Antibody variants against a PqqD family protein

The target is a PqqD family protein from an Oscillospiraceae bacterium, and the sequence used may be just one domain of it. Its site combines a glycine-containing loop, neighbouring strands and parts of two helices, with exposed hydrophobic side chains bordered by lysines and other polar residues.

Target sequence: MKLKYNFVMNKVADKTVAVAVGDDLANFGGFIKMNDTGAFIFGLLKKDITKEEIINAVMNEYEGVTKPEAEASVSEFLDQLKQSDVIE

The binder is an antibody Fv, numbered sequentially along each chain.

Starting design: VH: QVQLQQPGTDLVKPGASVKLSCKASGYTKKFLMFHWVKQRPGQGLEWIGNIETLFGDPNQNEKFKNKATLTVDKSSSTAYMHLSSLTSEDSAVYYCAILIGQVLYWGQGTTLTVSS VL: DIVMTQSQKFMSTSVGDRVSVTCKASQNVNNRVAWYQQKPGQSPKALIYSASNRASGVPDRFTGSGSGTDFTLTISDVQSEDLTEYFCEQLYSLSSTFGGGTKLEIK

Nothing here is measured in a laboratory: both structures and outcomes come from prediction. Each variant is made from the current lead, initially the starting design, and compared with it.

Variant 1. With arginine in place of heavy Leu54 (CDR-H2) and aspartate in place of heavy Gly101 (CDR-H3), computed binding goes down sharply. The leucine rests among the target's Ile32, Gln80, Leu81 and Ser84, while the glycine only grazes target Leu25, Gly29 and Gly30. The variant cannot be placed reliably on the target. A long, charged side chain probably suits the leucine's partly hydrophobic surroundings poorly, but either substitution could be responsible. Neither is kept.

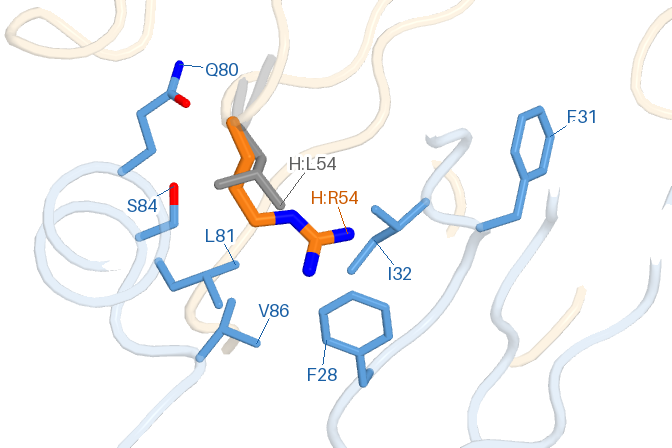
Arginine in place of heavy Leu54, laid onto the earlier pose near target Ile32, Gln80, Leu81 and Ser84, with the old side chain gray, the new one orange and target residues blue. Here and below, any dashes link polar atoms that lie close in one sampled model; some don't hold up in repeat predictions, and the text doesn't count them.

Variant 2. Histidine in place of heavy Asp57 (CDR-H2) makes predicted binding weaker. The aspartate lies against target Lys33 and forms a salt bridge with it, whereas histidine offers only a hydrogen bond to that residue's backbone. Heavy Gln102 also trades its contact with target Leu25 for a hydrogen bond to the backbone of target Gly29. The charge pair seems to be lost without adequate compensation, and the lead is unchanged.

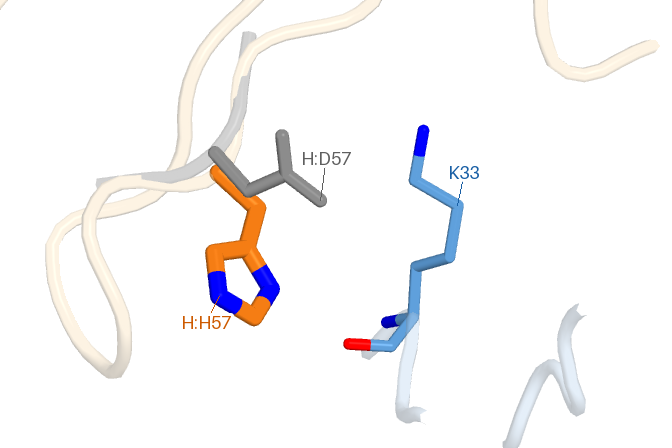
Histidine in place of heavy Asp57, beside target Lys33.

Variant 3. Arginine in place of heavy Leu54, together with glutamate in place of heavy Asp57, scores far below the current lead. No dependable complex emerges. Glutamate retains the negative charge that pairs with target Lys33, though with a longer reach. Suspicion falls on the arginine, which variant 1 also carries, but it is never tested alone. Both substitutions are dropped.

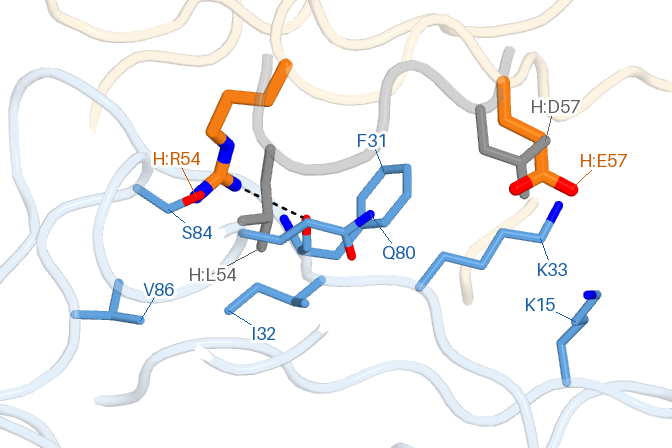
Arginine in place of heavy Leu54 and glutamate in place of heavy Asp57, with target Ile32, Lys33, Gln80 and Ser84.

Variant 4. Tyrosine in place of heavy Pro58 and serine in place of heavy Asn59, both in CDR-H2, leave computed binding about level. The proline only brushes target Lys33, while the tyrosine hydrogen-bonds to it through its own backbone. Serine preserves the asparagine's hydrogen bond to that lysine but loses the contact with target Phe31. Gain and loss may cancel, and the pair is not adopted.

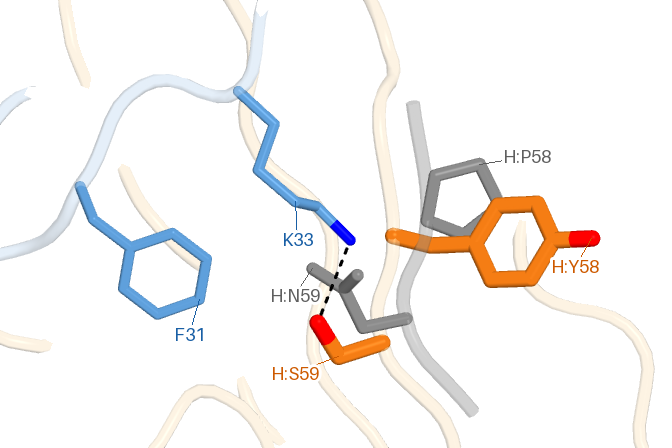
Tyrosine in place of heavy Pro58 and serine in place of heavy Asn59, with target Phe31 and Lys33.

Variant 5. With leucine in place of heavy Phe55 (CDR-H2), predicted binding is essentially unchanged. Leucine keeps the ring's contacts with target Ile32, Phe77 and Gln80 and adds Met34. Nearby, heavy Leu54 exchanges target Gln80 for Val86, and heavy Lys29 loses its hydrogen bond to the backbone of target Asn27. The position appears to accept a hydrophobic side chain whether or not it is aromatic. Phenylalanine stays.

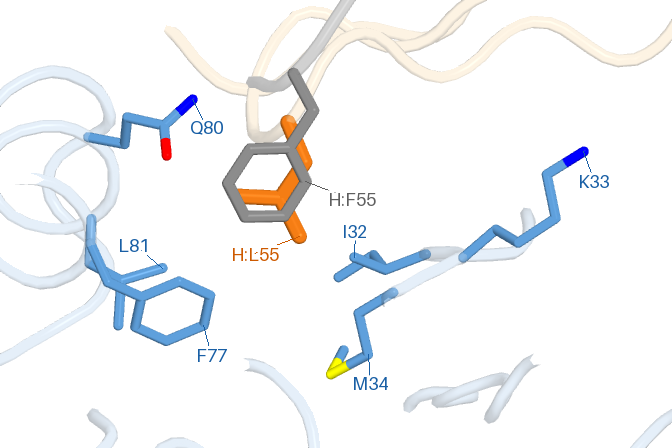
Leucine in place of heavy Phe55, among target Ile32, Met34, Phe77 and Gln80.

Variant 6. Given arginine in place of heavy Lys29 (CDR-H1) and valine in place of light Leu94 (CDR-L3), the Fv is predicted to bind more weakly. Arginine still lies against target Asn27 and bonds to its backbone, but lacks the lysine's hydrogen bond to the side chain. Valine meets target Val17 and Phe31 as leucine does, perhaps less fully because it is shorter. The two effects cannot be separated, and neither substitution is kept.

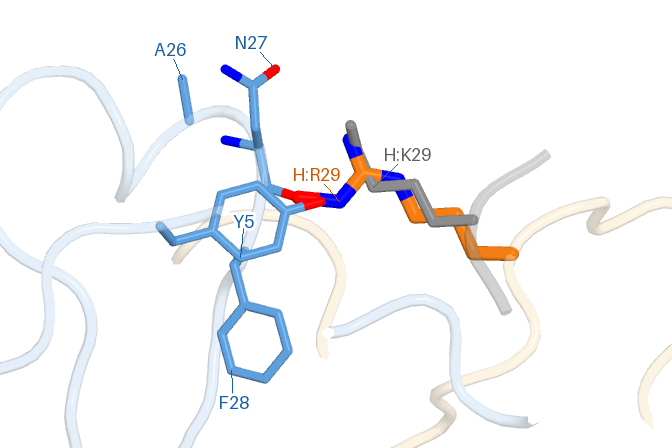
Arginine in place of heavy Lys29, near target Ala26, Asn27 and Phe28.

Variant 7. Phenylalanine in place of heavy Met33 (CDR-H1) makes the modelled interaction much weaker. The methionine fits against target Gly30 and Phe31, and with the ring in its stead the binder's position becomes uncertain. A broad, rigid side chain probably needs more room than this close approach to the target loop allows. The lead stands.

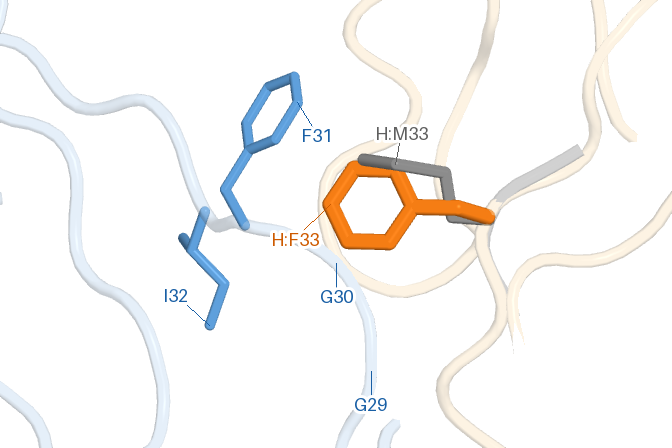
Phenylalanine in place of heavy Met33, laid onto the earlier pose beside target Gly30 and Phe31.

Variant 8. With glutamate in place of heavy Lys30 (CDR-H1) and asparagine in place of heavy Asp57, predicted binding is far weaker. There is no trustworthy pose to inspect. The lysine lies against target Ser84 and Asp85, so reversing its charge may repel that aspartate, while neutral asparagine cannot make the salt bridge to target Lys33. Either or both could matter, and both are discarded.

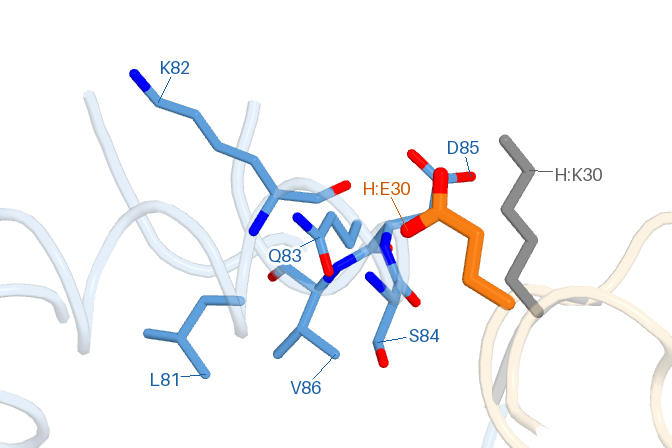
Glutamate in place of heavy Lys30, laid onto the earlier pose near target Gln83, Ser84 and Asp85.

Variant 9. Tyrosine in place of heavy Lys29, combined with leucine in place of heavy Lys30, sends computed binding steeply down. The lysines meet polar target residues, the first Asn27 and the second Ser84 and Asp85, and the variant finds no convincing placement. Uncharged, more hydrophobic side chains may be a poor match for this rim, although the contribution of each is unknown. The lysines remain.

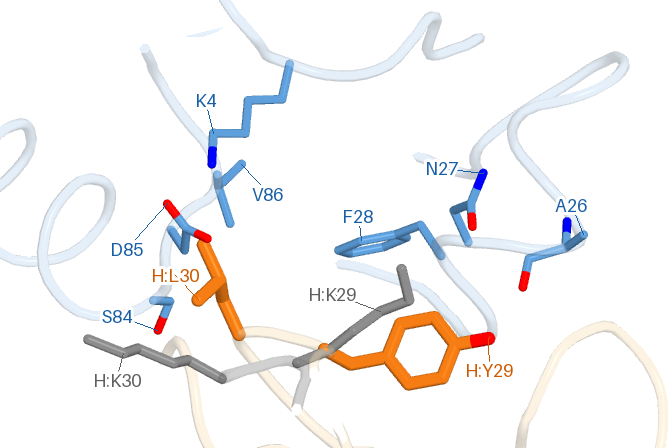
Tyrosine in place of heavy Lys29 and leucine in place of heavy Lys30, laid onto the earlier pose near target Asn27, Ser84 and Asp85.

Variant 10. Arginine in place of heavy Lys29 and histidine in place of heavy Phe31 (CDR-H1) score about the same as the current lead. Arginine gives up the hydrogen bond to the side chain of target Asn27 but bonds to the backbone of both Ala26 and Asn27. Histidine retains the phenylalanine's contact with target Phe28 and loses Ile32, and heavy Gln102 leaves target Leu25. Since the arginine is tolerated here, the decline in variant 6 may owe more to light Val94. The lead does not change.

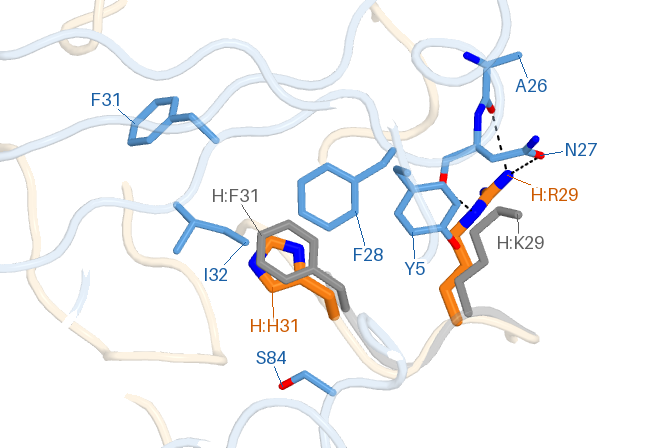
Arginine in place of heavy Lys29 and histidine in place of heavy Phe31, with target Ala26, Asn27, Phe28 and Ile32.

Variant 11. With glutamine in place of heavy Phe31, the modelled interaction gets weaker. Glutamine touches target Phe28 but not Ile32, while heavy Lys29 loses its bond to the side chain of target Asn27 and heavy Leu54 parts from target Ser84. Histidine also loses Ile32 in variant 10 without a net cost, so the difference may lie in having a flat ring against target Phe28, though the accompanying arginine clouds that comparison. Phenylalanine is retained.

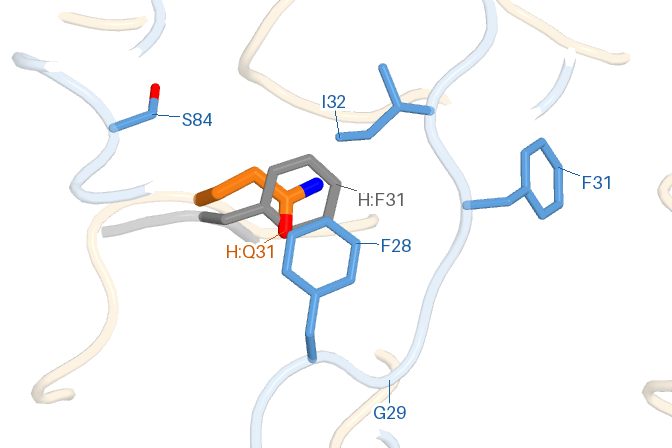
Glutamine in place of heavy Phe31, near target Phe28 and Ile32.

Variant 12. Arginine in place of heavy Gly101 scores below the current lead. Where glycine skims the target loop, arginine reaches target Ala26, and heavy Lys29 loses its hydrogen bond to the side chain of target Asn27. These small shifts do not clearly explain the result; a large charged residue may disturb a CDR-H3 shape that glycine permits. Glycine stays.

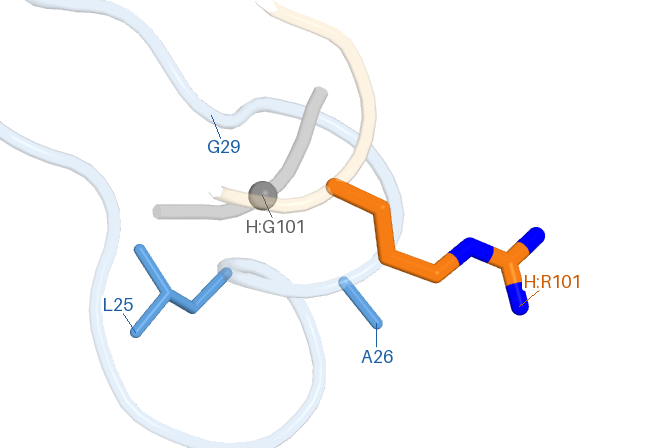
Arginine in place of heavy Gly101, with target Leu25, Ala26 and Gly29.

Variant 13. With threonine in place of heavy Leu54 and tyrosine in place of heavy Asp57, computed binding goes up. Threonine gives up target Gln80 and Leu81, keeps Ile32 and Ser84, and adds a hydrogen bond to that serine. Tyrosine forfeits the salt bridge but spreads across target Lys15, Lys33 and Met34, plausibly because a ring lies well against long, flexible side chains. On the heavy chain, Lys30 gains target Gln83, Phe31 gains target Ser84 and Phe55 gains target Leu81, while Lys29 leaves target Asn27 altogether. Neither the salt bridge nor the Asn27 contact is therefore indispensable. The credit belongs to the pair, and this variant becomes the current lead.

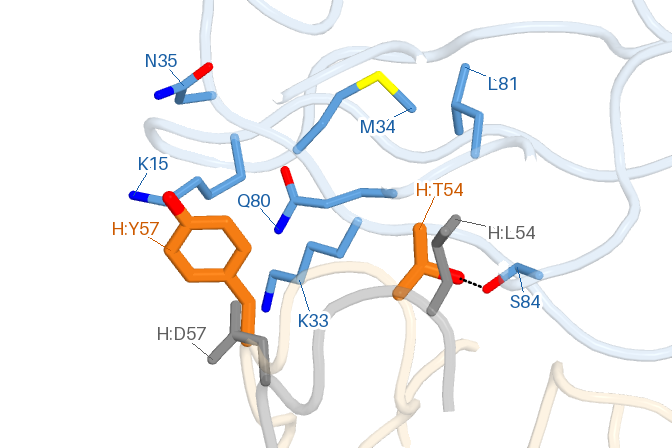
Threonine in place of heavy Leu54 and tyrosine in place of heavy Asp57, with target Lys15, Lys33, Met34 and Ser84.

Variant 14. Leucine in place of heavy Met33, together with histidine in place of light Leu94, makes predicted binding stronger. The new leucine keeps target Phe31 and releases Gly30. Histidine covers target Val12, Val17 and Phe31, just as its predecessor does in the lead, and heavy Glu52 comes into contact with target Phe31. A better fit around that target ring is plausible, but the contacts do not show which substitution helps. Both are carried forward in the new lead.

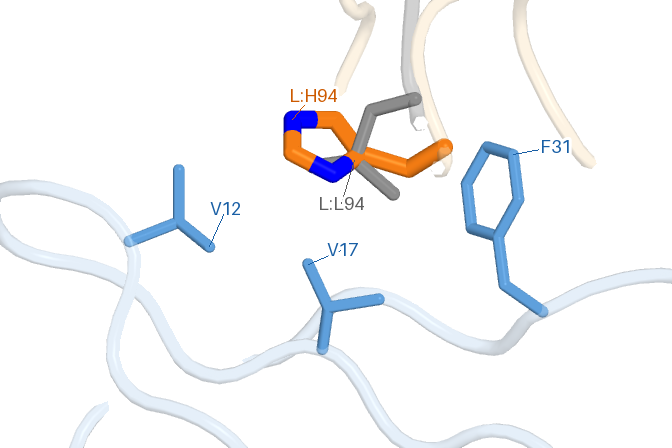
Histidine in place of light Leu94, against target Val12, Val17 and Phe31.

Variant 15. With lysine in place of heavy Pro58 and aspartate in place of heavy Gly101, the Fv is predicted to bind much more weakly. In the lead, the proline's backbone hydrogen-bonds to target Lys33 and the glycine just reaches target Gly29; the variant's pose is too uncertain to read. The new lysine may be repelled by target Lys33. The aspartate also features in the steep decline of variant 1, but is never isolated. Neither is adopted.

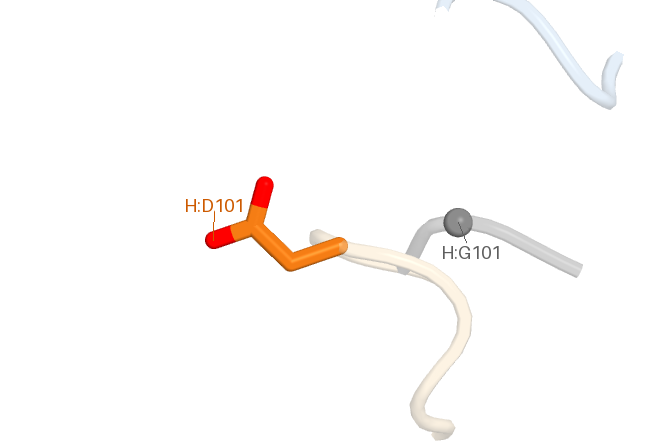
Aspartate in place of heavy Gly101, laid onto the earlier pose, with no target residue near enough to draw.

Variant 16. Threonine in place of light Ser93 (CDR-L3) makes the modelled interaction stronger. Serine has no consistent contact with the target, whereas threonine lightly touches target Val19 and Phe31. Its extra methyl group may extend the hydrophobic contact or steady the loop, although such faint contacts explain the gain only in part. This variant becomes the current lead.

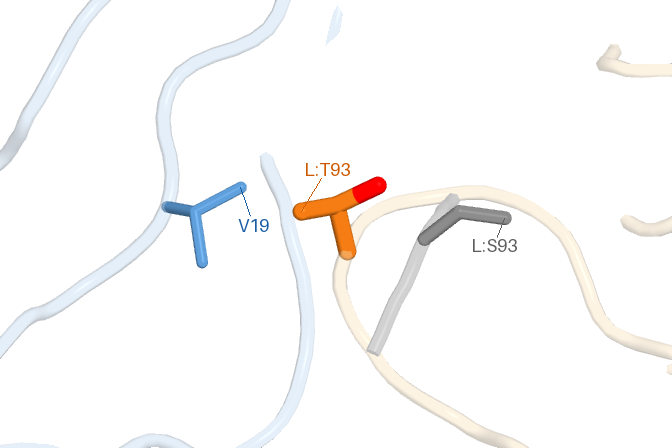
Threonine in place of light Ser93, near target Val19.

Variant 17. Aspartate in place of heavy Leu99 (CDR-H3) drives computed binding far down. The leucine sits against target Gly29, and the variant has no reliable docked position. Glycine offers no side chain to pair with a carboxylate, so the substitution probably swaps a nonpolar contact for a poorly solvated charge. Leucine is kept.

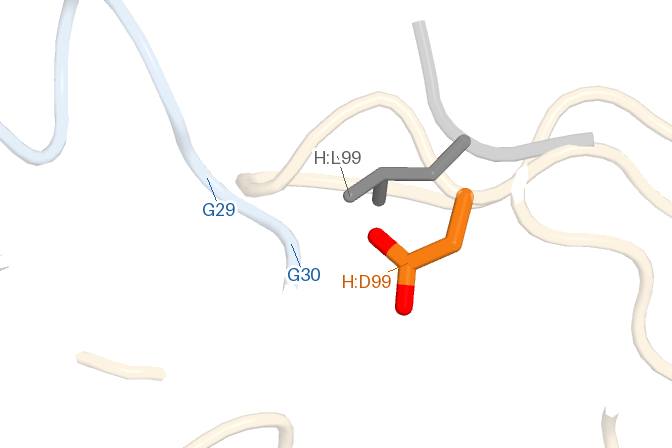
Aspartate in place of heavy Leu99, laid onto the earlier pose beside target Gly29 and Gly30.

The best design overall is variant 16, which carries heavy Leu33, Thr54 and Tyr57 and light Thr93 and His94. It is predicted to bind far more tightly than the starting design, with a confidently modelled interface.

Final design: VH: QVQLQQPGTDLVKPGASVKLSCKASGYTKKFLLFHWVKQRPGQGLEWIGNIETTFGYPNQNEKFKNKATLTVDKSSSTAYMHLSSLTSEDSAVYYCAILIGQVLYWGQGTTLTVSS VL: DIVMTQSQKFMSTSVGDRVSVTCKASQNVNNRVAWYQQKPGQSPKALIYSASNRASGVPDRFTGSGSGTDFTLTISDVQSEDLTEYFCEQLYTHSSTFGGGTKLEIK

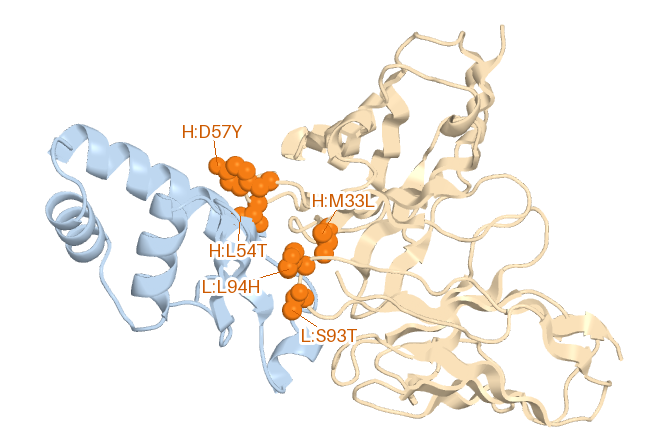
The whole final complex, with the target pale blue, the binder pale orange and the side chains that differ from the start shown as orange spheres.

The predictions favor a binder that closely surrounds target Phe31. Heavy Leu33, Asn50, Glu52 and Asn59 all meet this ring, as does light His94, which also covers target Val12 and Val17. Heavy position 33 appears to need a nonaromatic hydrophobic side chain, and threonine is preferred to serine at light 93. Along the target loop, the predictions favor a ring at heavy 31 against target Phe28, leucine at heavy 99 against target Gly29, and glycine at heavy 101.

CDR-H2 carries much of the remaining interface. Heavy 55 suits phenylalanine or leucine, facing target Ile32, Met34 and Phe77. Heavy Thr54, hydrogen-bonded to target Gln80 and Ser84, is favored jointly with heavy Tyr57 across target Lys15, Lys33 and Met34. Heavy Glu52, Pro58 and Asn59 supply hydrogen bonds to target Lys33, and heavy Lys30 and framework Lys74 meet target Gln83 at the rim.

On single substitutions, the predictions argue against phenylalanine at heavy 33, aspartate at heavy 99, arginine at heavy 101, glutamine at heavy 31 and histidine at heavy 57. Arginine at heavy 54, aspartate at heavy 101 and replacement of heavy Lys30 are also best avoided, with less certainty, because each appears only alongside another substitution.